Engineer: The target is PRTRC system protein C from Azohydromonas.

Target sequence: MAIEVKPIQRRFFYNGVQLADFPGLDAKGVRDMHAEEISELASAEVVYGEITDGVQEITFRRAVETKG

Starting nanobody, numbered sequentially along the chain: QVQLVESGGGLVQAGGSLRLACIASGRTSRLALVAWFRQAPGKEREFVAAIGWAIGDTYYGESVKGRFTISRDNAKNTVYLQMNRLKPEDTAVYFCAAQRGGYLRPDDEGLYKFWGQGTQVTVSS

Predicted structure:
């Protein structure tokens, strides 16, 4: 009898729309892969969500330049 | 920088089966989705199926669900479409397409940057 082990899955989002995962890359690497198609992601903030039902939602947020 | 070559098309009787292959070459490590689309004469191009290059998640159009199976062999950089219980309505040119990054909308043909030349599938009654 085999024991099935489910790894934690990642889902990436920008503006509420899911983006593809690239296993083997950290979240910044995934962001950089998508930046080829969505150029504003190159400097996006990475926001790590909670793990729910074995899935972690990771959101990219557009960087906002702030002068204090 | 990614090339896609389809094979396996041909003439088959209704109820029969065909297996299409899409061989990817070039910088394939950055692919996100590979998909099959089809276009019959006088009709709009229709989404058939897609598979995640790295993870292997699958997506199917409603007209082929349960009859077609998409799969991958990453050691050969190849995506397969197994088409069973073929109907005359499945007659079309089948195109392999790929996208590297961007939004995960498997059926949005506008997001696929790389396209093969297509392979004809003809299902006779």
């Amino acid at each position: 009898m085999a024991i099935e082990v489910k790894p934690i899955q990642r889902r990436f989002f920008y503006n509420g729309v899911q983006l593809a995962d690239f296993p083997g890359l950290d979240a910044k690497g995934v962001r950089d892969m998508h930046a080829e198609e969505i150029s504003e992601l190159a400097s996006a903030e990475v926001v790590y969500g909670e793990i729910t039902d074995g899935v972690q939602e990771i959101t990219f947020r557009r960087a906002v330049e702030t002068k204090g | 920088q990614v090339q896609l070559v389809e094979s396996g098309g041909g003439l088959v009787q209704a109820g029969g089966s065909l297996r299409l292959a899409c061989i990817a070459s070039g910088r394939t490590s950055r692919l996100a989705l590979v998909a099959w689309f089809r276009q019959a004469p006088g009709k709009e191009r229709e989404f058939v199926a897609a598979i995640g290059w790295a993870i292997g998640d699958t997506y199917y159009g409603e007209s082929v669900k349960g009859r077609f199976t998409i799969s991958r062999d990453n050691a050969k950089n190849t995506v397969y479409l197994q088409m069973n219980r073929l109907k005359p309505e499945d007659t079309a040119v089948y195109f392999c397409a790929a996208q590297r990054g961007g939004y995960l909308r498997p059926d949005d043909e506008g997001l696929y940057k790389f396209w093969g030349q297509g392979t004809q599938v003809t299902v006779s009654s």

All structures and binding effects here are computed, not measured.

What does Arg30Tyr + Gly101Pro do to the nanobody?

Analyst: The modelled interface deteriorates. In the parent, the best design so far, Arg30 in CDR1 lies against target Met33 and forms a salt bridge with Glu36, while Gly101 in CDR3 grazes target Phe22, His34 and Glu37. Tyrosine removes the charge and proline restricts the backbone. Either could matter, but the variant has no reliable pose to inspect.

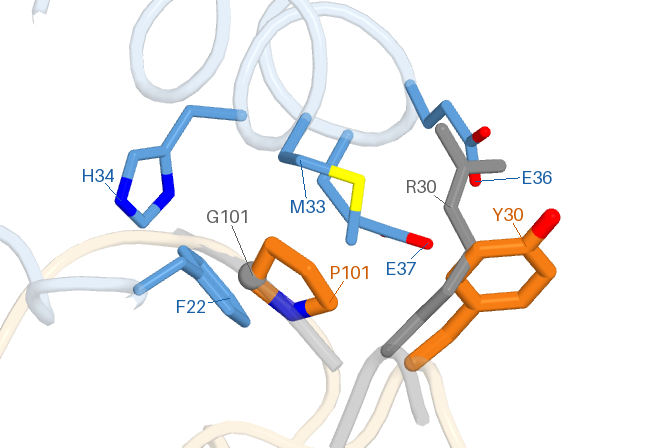
Gly101Pro and Arg30Tyr near target Phe22, Met33, His34, Glu36 and Glu37, with old side chains gray, new ones orange and target residues blue. These views use one predicted model apiece and draw its polar contacts as dashes; a bond that most other predictions lack is treated as absent in the text.

Engineer: And Arg30Gln + Gly102Ser?

Analyst: That is predicted to be damaging, and the binding position becomes uncertain. Neutral glutamine cannot keep the salt bridge to target Glu36. Binder Gly102 hydrogen-bonds through its backbone to target His34, and adding a side chain may disturb that approach.

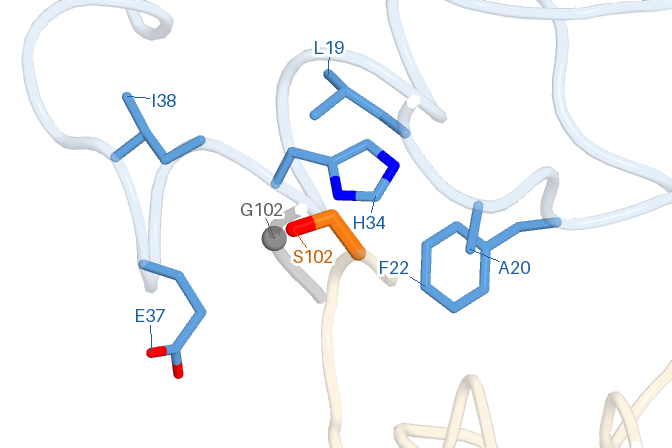
Gly102Ser, laid onto the parent's pose, near target Leu19, His34 and Glu37.

Engineer: What about Ile55Gly + Arg105Ile?

Analyst: The modelled interface improves, and this becomes the parent. Glycine gives up the contacts that Ile55 in CDR2 makes with target Asp21 and Pro23, so those seem dispensable. In CDR3, Ile105 takes over from arginine against target Val17. A hydrophobic side chain plausibly suits valine better, though either replacement could account for the gain.

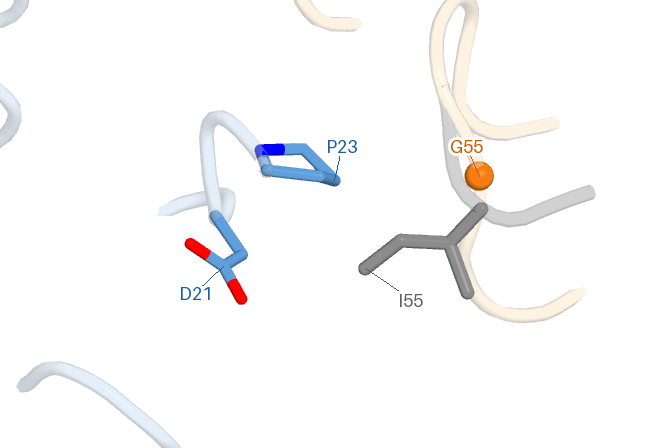
Ile55Gly beside target Asp21 and Pro23.

Engineer: How does Asp57Ser + Gly102Asp fare?

Analyst: The modelled interface deteriorates sharply, leaving no dependable pose. Binder Asp57 has no lasting target contact, so suspicion falls on position 102, where aspartate would bring bulk and negative charge close to target Glu37.

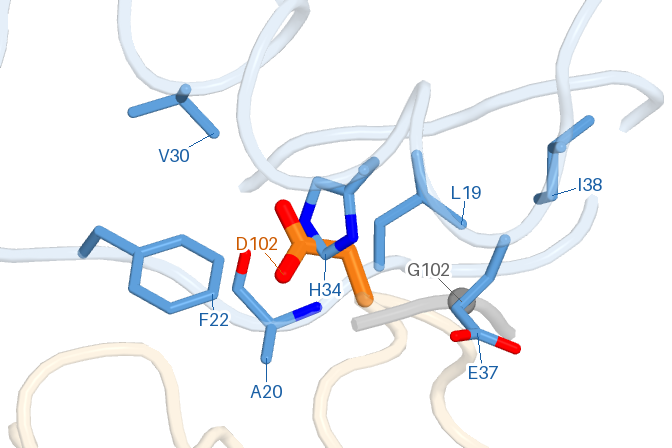
Gly102Asp, laid onto the parent's pose, near target Leu19, His34, Glu37 and Ile38.

Engineer: Next is Arg30Tyr + Leu104Ile.

Analyst: It is predicted to be damaging. Binder Leu104 rests on target Gln18 and Leu19 and shares a backbone-to-backbone hydrogen bond with Gln18. Isoleucine branches closer to the backbone and might strain that pairing, but Arg30's charge is also gone, and the pose is too uncertain to separate the effects.

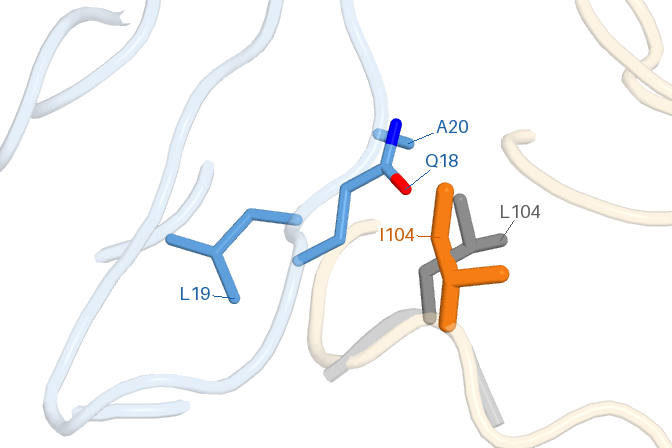
Leu104Ile beside target Gln18, Leu19 and Ala20.

Engineer: What happens with Leu31Ile + Leu104Phe?

Analyst: The modelled interface deteriorates greatly, and no clear pose emerges. Leu31 in CDR1 only brushes target Phe22. Leu104 is more closely engaged, so a rigid ring fitting poorly against target Gln18 and Leu19 is the likelier cause.

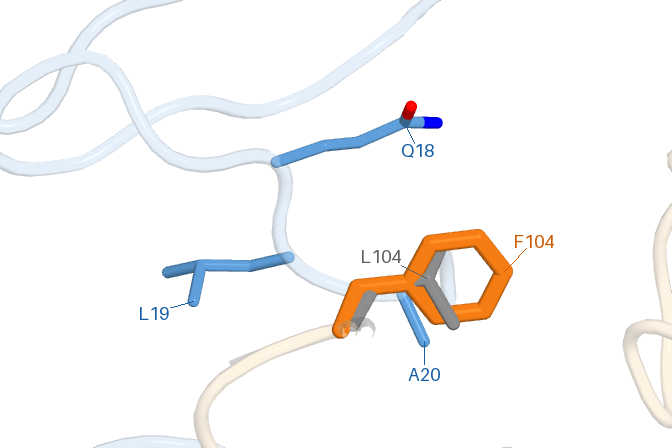
Leu104Phe beside target Gln18, Leu19 and Ala20.

Engineer: And two serines, Gly101Ser + Gly102Ser?

Analyst: The pair is predicted to be damaging. Ser101 gains packing on target Phe22 and His34 and a hydrogen bond to the Met33 backbone. Ser102, however, loses glycine's bond to His34 and only skims target Leu19, Ala20 and His34. The new contacts apparently do not repay the disturbance to the loop.

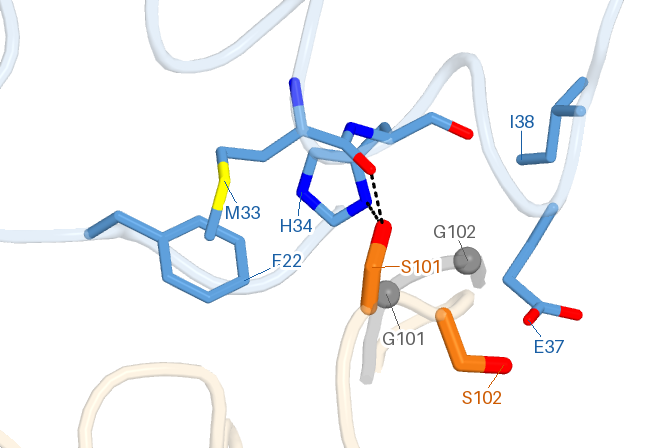
Gly102Ser and Gly101Ser near target Phe22, Met33, His34 and Glu37.

Engineer: What of Gly102Thr + Ile105Leu?

Analyst: The modelled interface deteriorates severely and cannot be placed with confidence. Leucine preserves the hydrophobic character facing target Val17. Threonine is the more drastic change, probably crowding the spot where the binder backbone meets target His34.

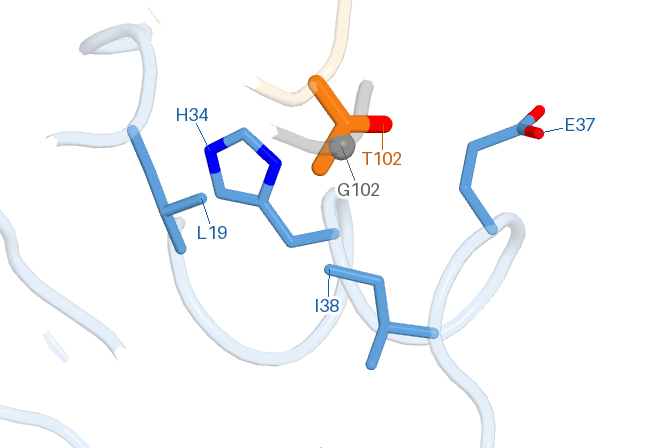
Gly102Thr near target Leu19, His34, Glu37 and Ile38.

Engineer: How about Arg100Tyr + Leu104Phe?

Analyst: This is predicted to be very damaging, with no trustworthy pose. Arg100 in CDR3 packs against target Glu36 and makes a salt bridge to it, which tyrosine cannot form. Phe104 has already appeared in a much poorer variant, so the cost of losing the arginine alone is unclear.

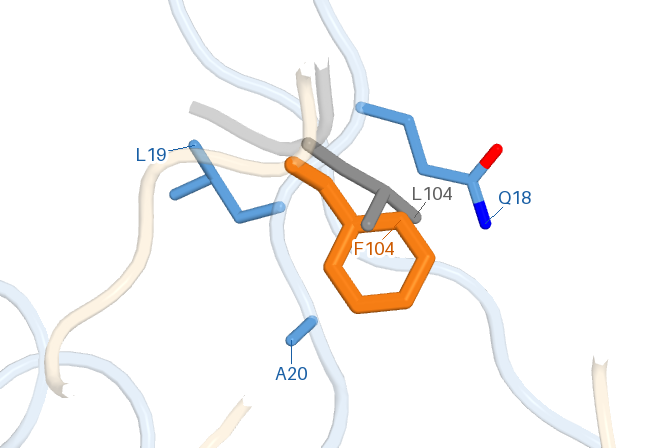
Leu104Phe, laid onto the parent's pose, beside target Gln18, Leu19 and Ala20.

Engineer: And Gly102Gln + Leu104Met?

Analyst: Again the modelled interface deteriorates steeply, and the pose is unresolved. Methionine is hydrophobic but may not reproduce leucine's fit on target Gln18 and Leu19. Glutamine puts a long side chain beside target His34, so both backbone hydrogen bonds could be at risk.

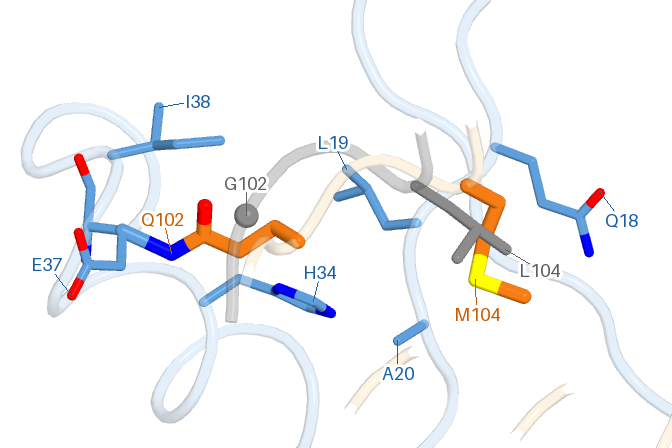
Gly102Gln and Leu104Met near target Gln18, Leu19, His34 and Glu37.

Engineer: What does Gly52Leu + Ala54Leu give?

Analyst: It is predicted to be advantageous, and both CDR2 replacements carry forward. Ala54 only just reaches target Pro23, whereas Leu54 packs against both Phe22 and Pro23. Leu52 adds a light touch on target Ala20, where glycine has no steady contact. Fuller coverage of this nonpolar patch probably explains the gain.

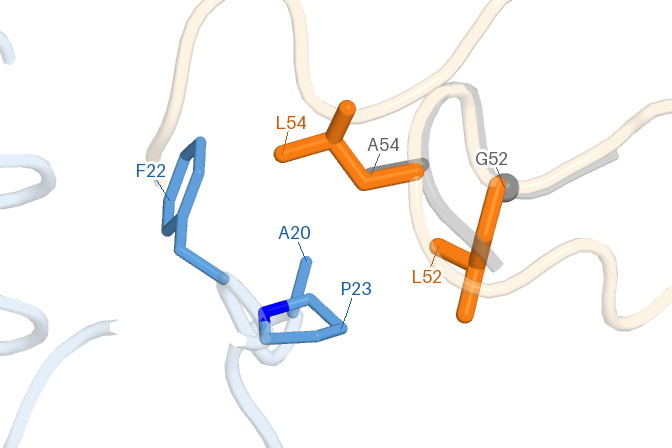
Ala54Leu and Gly52Leu beside target Ala20, Phe22 and Pro23.

Engineer: Then Gly101Val + Gly102Pro?

Analyst: The modelled interface deteriorates badly, with no settled pose. The binder's two glycines pass close to target His34. Valine adds bulk, while proline locks the backbone and removes its amide hydrogen, so the loop may be unable to make the same approach.

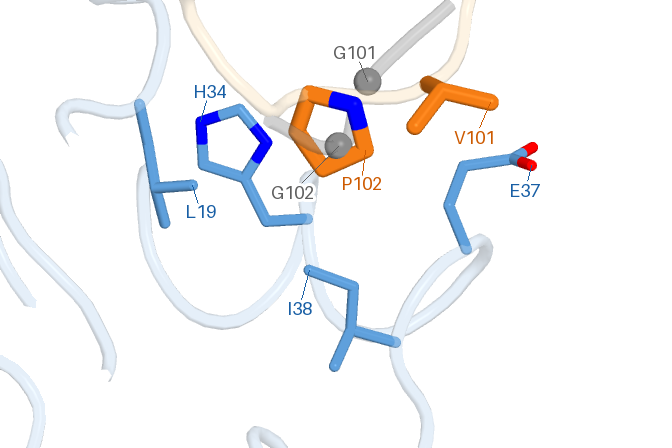
Gly102Pro and Gly101Val near target Leu19, His34, Glu37 and Ile38.

Engineer: What about Leu31Phe + Ile105Glu?

Analyst: That pair is predicted to be strongly damaging. Phe31 makes the same marginal contact with target Phe22 as leucine. Glu105 retains little of isoleucine's packing on target Val17, and a carboxylate is a poor partner for valine, which makes it the more likely culprit.

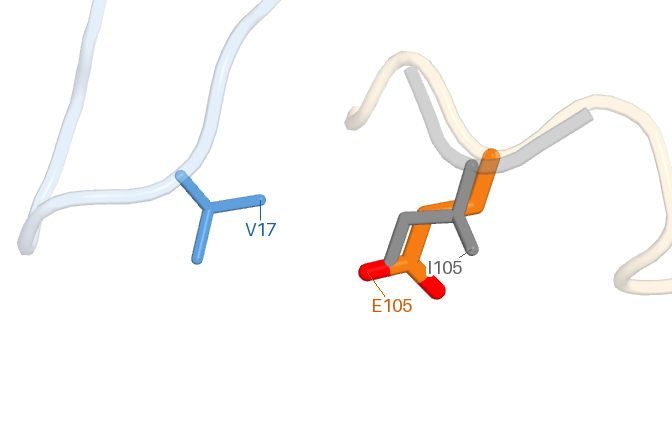
Ile105Glu beside target Val17.

Engineer: And Asp57Glu + Gln99Lys?

Analyst: The modelled interface improves greatly, making this the new parent. Neither binder position touches the target steadily, before or after, so direct contacts do not explain it. Lys99 adds positive charge to CDR3, which may suit the acidic target surface, and neighbouring Arg100 now bridges to target Glu37 as well as Glu36. A contribution from Glu57 in CDR2 remains possible.

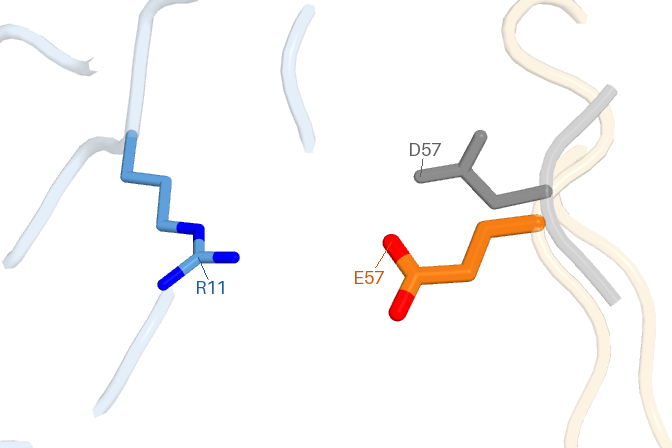
Asp57Glu shown with target Arg11.

Engineer: How does Leu54Phe + Gly101Asn compare?

Analyst: It is predicted to be highly damaging. Phe54 keeps leucine's contacts with target Phe22 and Pro23. Asn101 presses on target Phe22, Met33, His34 and Glu37, which glycine only grazes, and hydrogen-bonds to the Met33 backbone. The contacts alone do not explain the loss. As with Ser101, the extra contact may come at the expense of loop geometry.

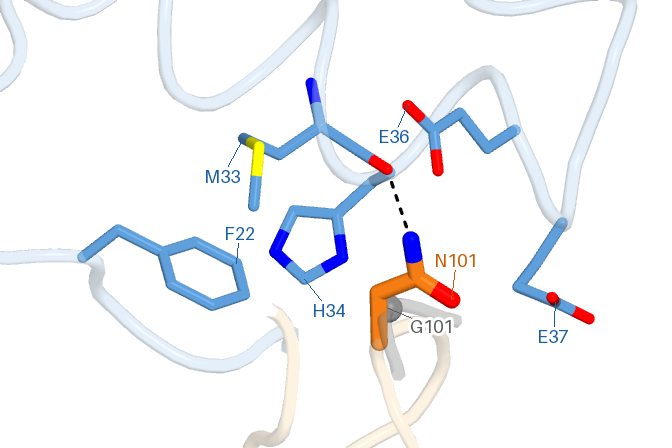
Gly101Asn near target Phe22, Met33, His34, Glu36 and Glu37.

Engineer: What about Ser29Val + Arg30Met?

Analyst: The modelled interface deteriorates markedly. In CDR1, Val29 adds only a faint contact with target Phe22 to serine's faint one with Met33. Met30 lies against target Glu36 but loses arginine's salt bridge and its packing on Met33. This suggests that a long side chain cannot stand in for the charge.

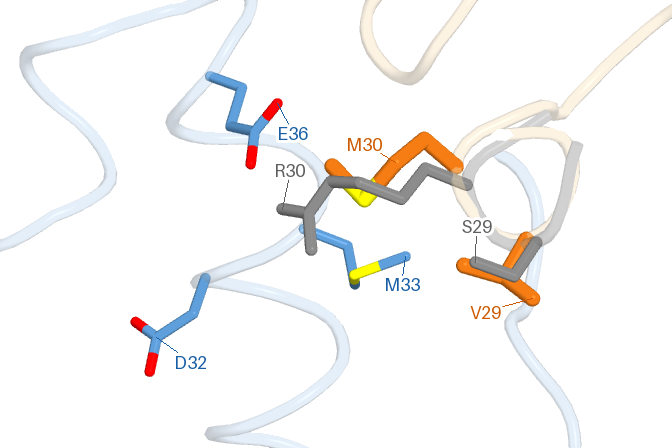
Arg30Met and Ser29Val near target Asp32, Met33 and Glu36.

Engineer: And Arg100Asn + Gly102Ile?

Analyst: Predicted to be severely damaging, it yields no convincing pose. Short, neutral asparagine cannot replace the salt bridges to target Glu36 and Glu37, and isoleucine likely crowds the backbone contact with target His34.

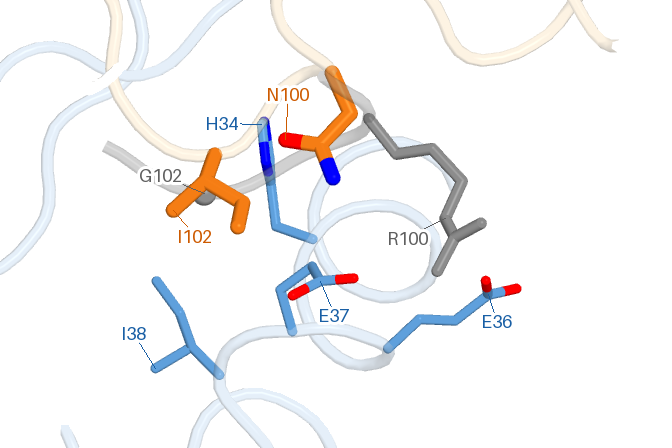
Gly102Ile and Arg100Asn near target His34, Glu36, Glu37 and Ile38.

Engineer: What happens with Arg30Ala + Gly102Ile?

Analyst: Here too the modelled interface deteriorates sharply and the pose is uncertain. Alanine offers neither arginine's reach to target Met33 nor its charge for Glu36. With Ile102 also present, the loss cannot be assigned to either alone.

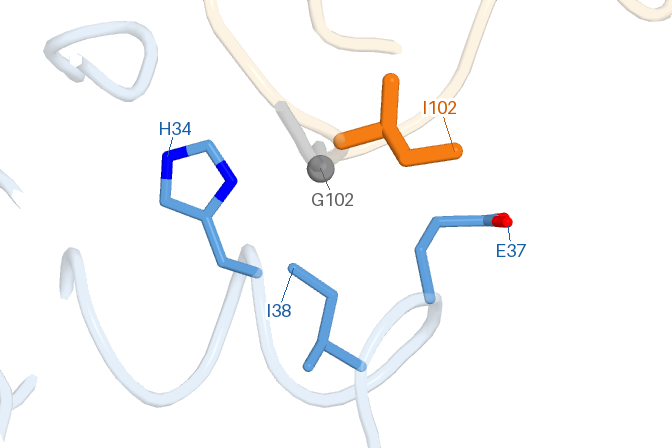
Gly102Ile near target His34, Glu37 and Ile38.

Engineer: And Leu54Ala + Lys99Gln?

Analyst: Restoring these two starting residues is predicted to be very damaging. Ala54 keeps contact with target Pro23 but loses Phe22. Gln99, like lysine, has no steady target contact, yet binder Arg100 loses its salt bridge to target Glu37. That fits an indirect supporting role for Lys99, although the lost packing could matter too.

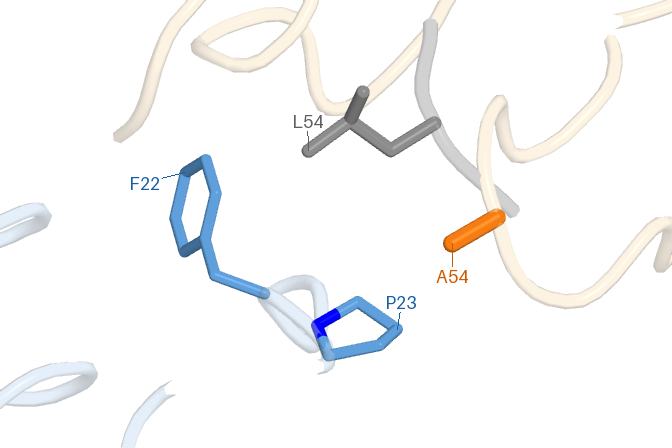
Leu54Ala beside target Phe22 and Pro23.

Engineer: Which design comes out best overall?

Analyst: The one carrying Gly52Leu + Ala54Leu + Ile55Gly + Asp57Glu + Gln99Lys + Arg105Ile. Its modelled interface is confidently placed and far better than the starting one.

Final sequence: QVQLVESGGGLVQAGGSLRLACIASGRTSRLALVAWFRQAPGKEREFVAAILWLGGETYYGESVKGRFTISRDNAKNTVYLQMNRLKPEDTAVYFCAAKRGGYLIPDDEGLYKFWGQGTQVTVSS

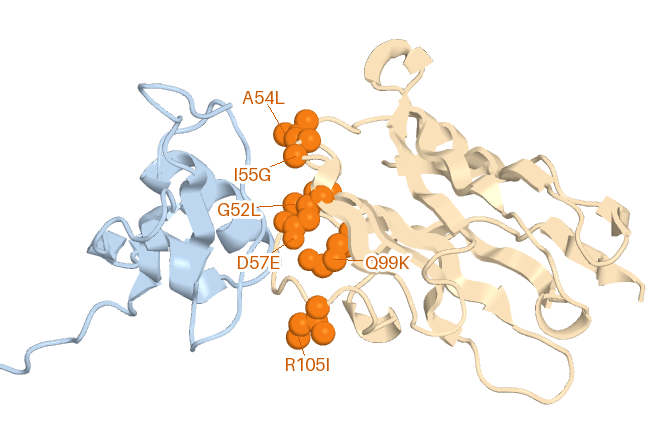
The final complex, with the target pale blue, the binder pale orange and side chains that differ from the start as orange spheres.

Engineer: So what does this target want from a binder?

Analyst: The predictions favor positive charge facing the target's helical Glu36 and Glu37. Binder Arg30 pairs with Glu36, Arg100 with both, and the unchanged Lys113 with Glu37, while Lys99 may help indirectly.

They also favor hydrophobic cover for the target's loop residues. Binder Leu54 sits on Phe22 and Pro23, Ala32 on Phe22, Leu104 on Gln18 and Leu19, and Ile105 on Val17. Binder Tyr103, which no variant replaces, spans target Tyr14, Val17, Leu19 and Ile38.

Between the charged and hydrophobic contacts, they favor glycine at binder positions 101 and 102, with backbone hydrogen bonds from Gly102 to target His34 and from Leu104 to target Gln18.

Since all replacements come in pairs, single-residue preferences are inferences. With that caution, the predictions argue against neutralizing Arg30 or Arg100, reshaping Leu104, placing an acid against target Val17, or giving either glycine a side chain, even one that adds contacts.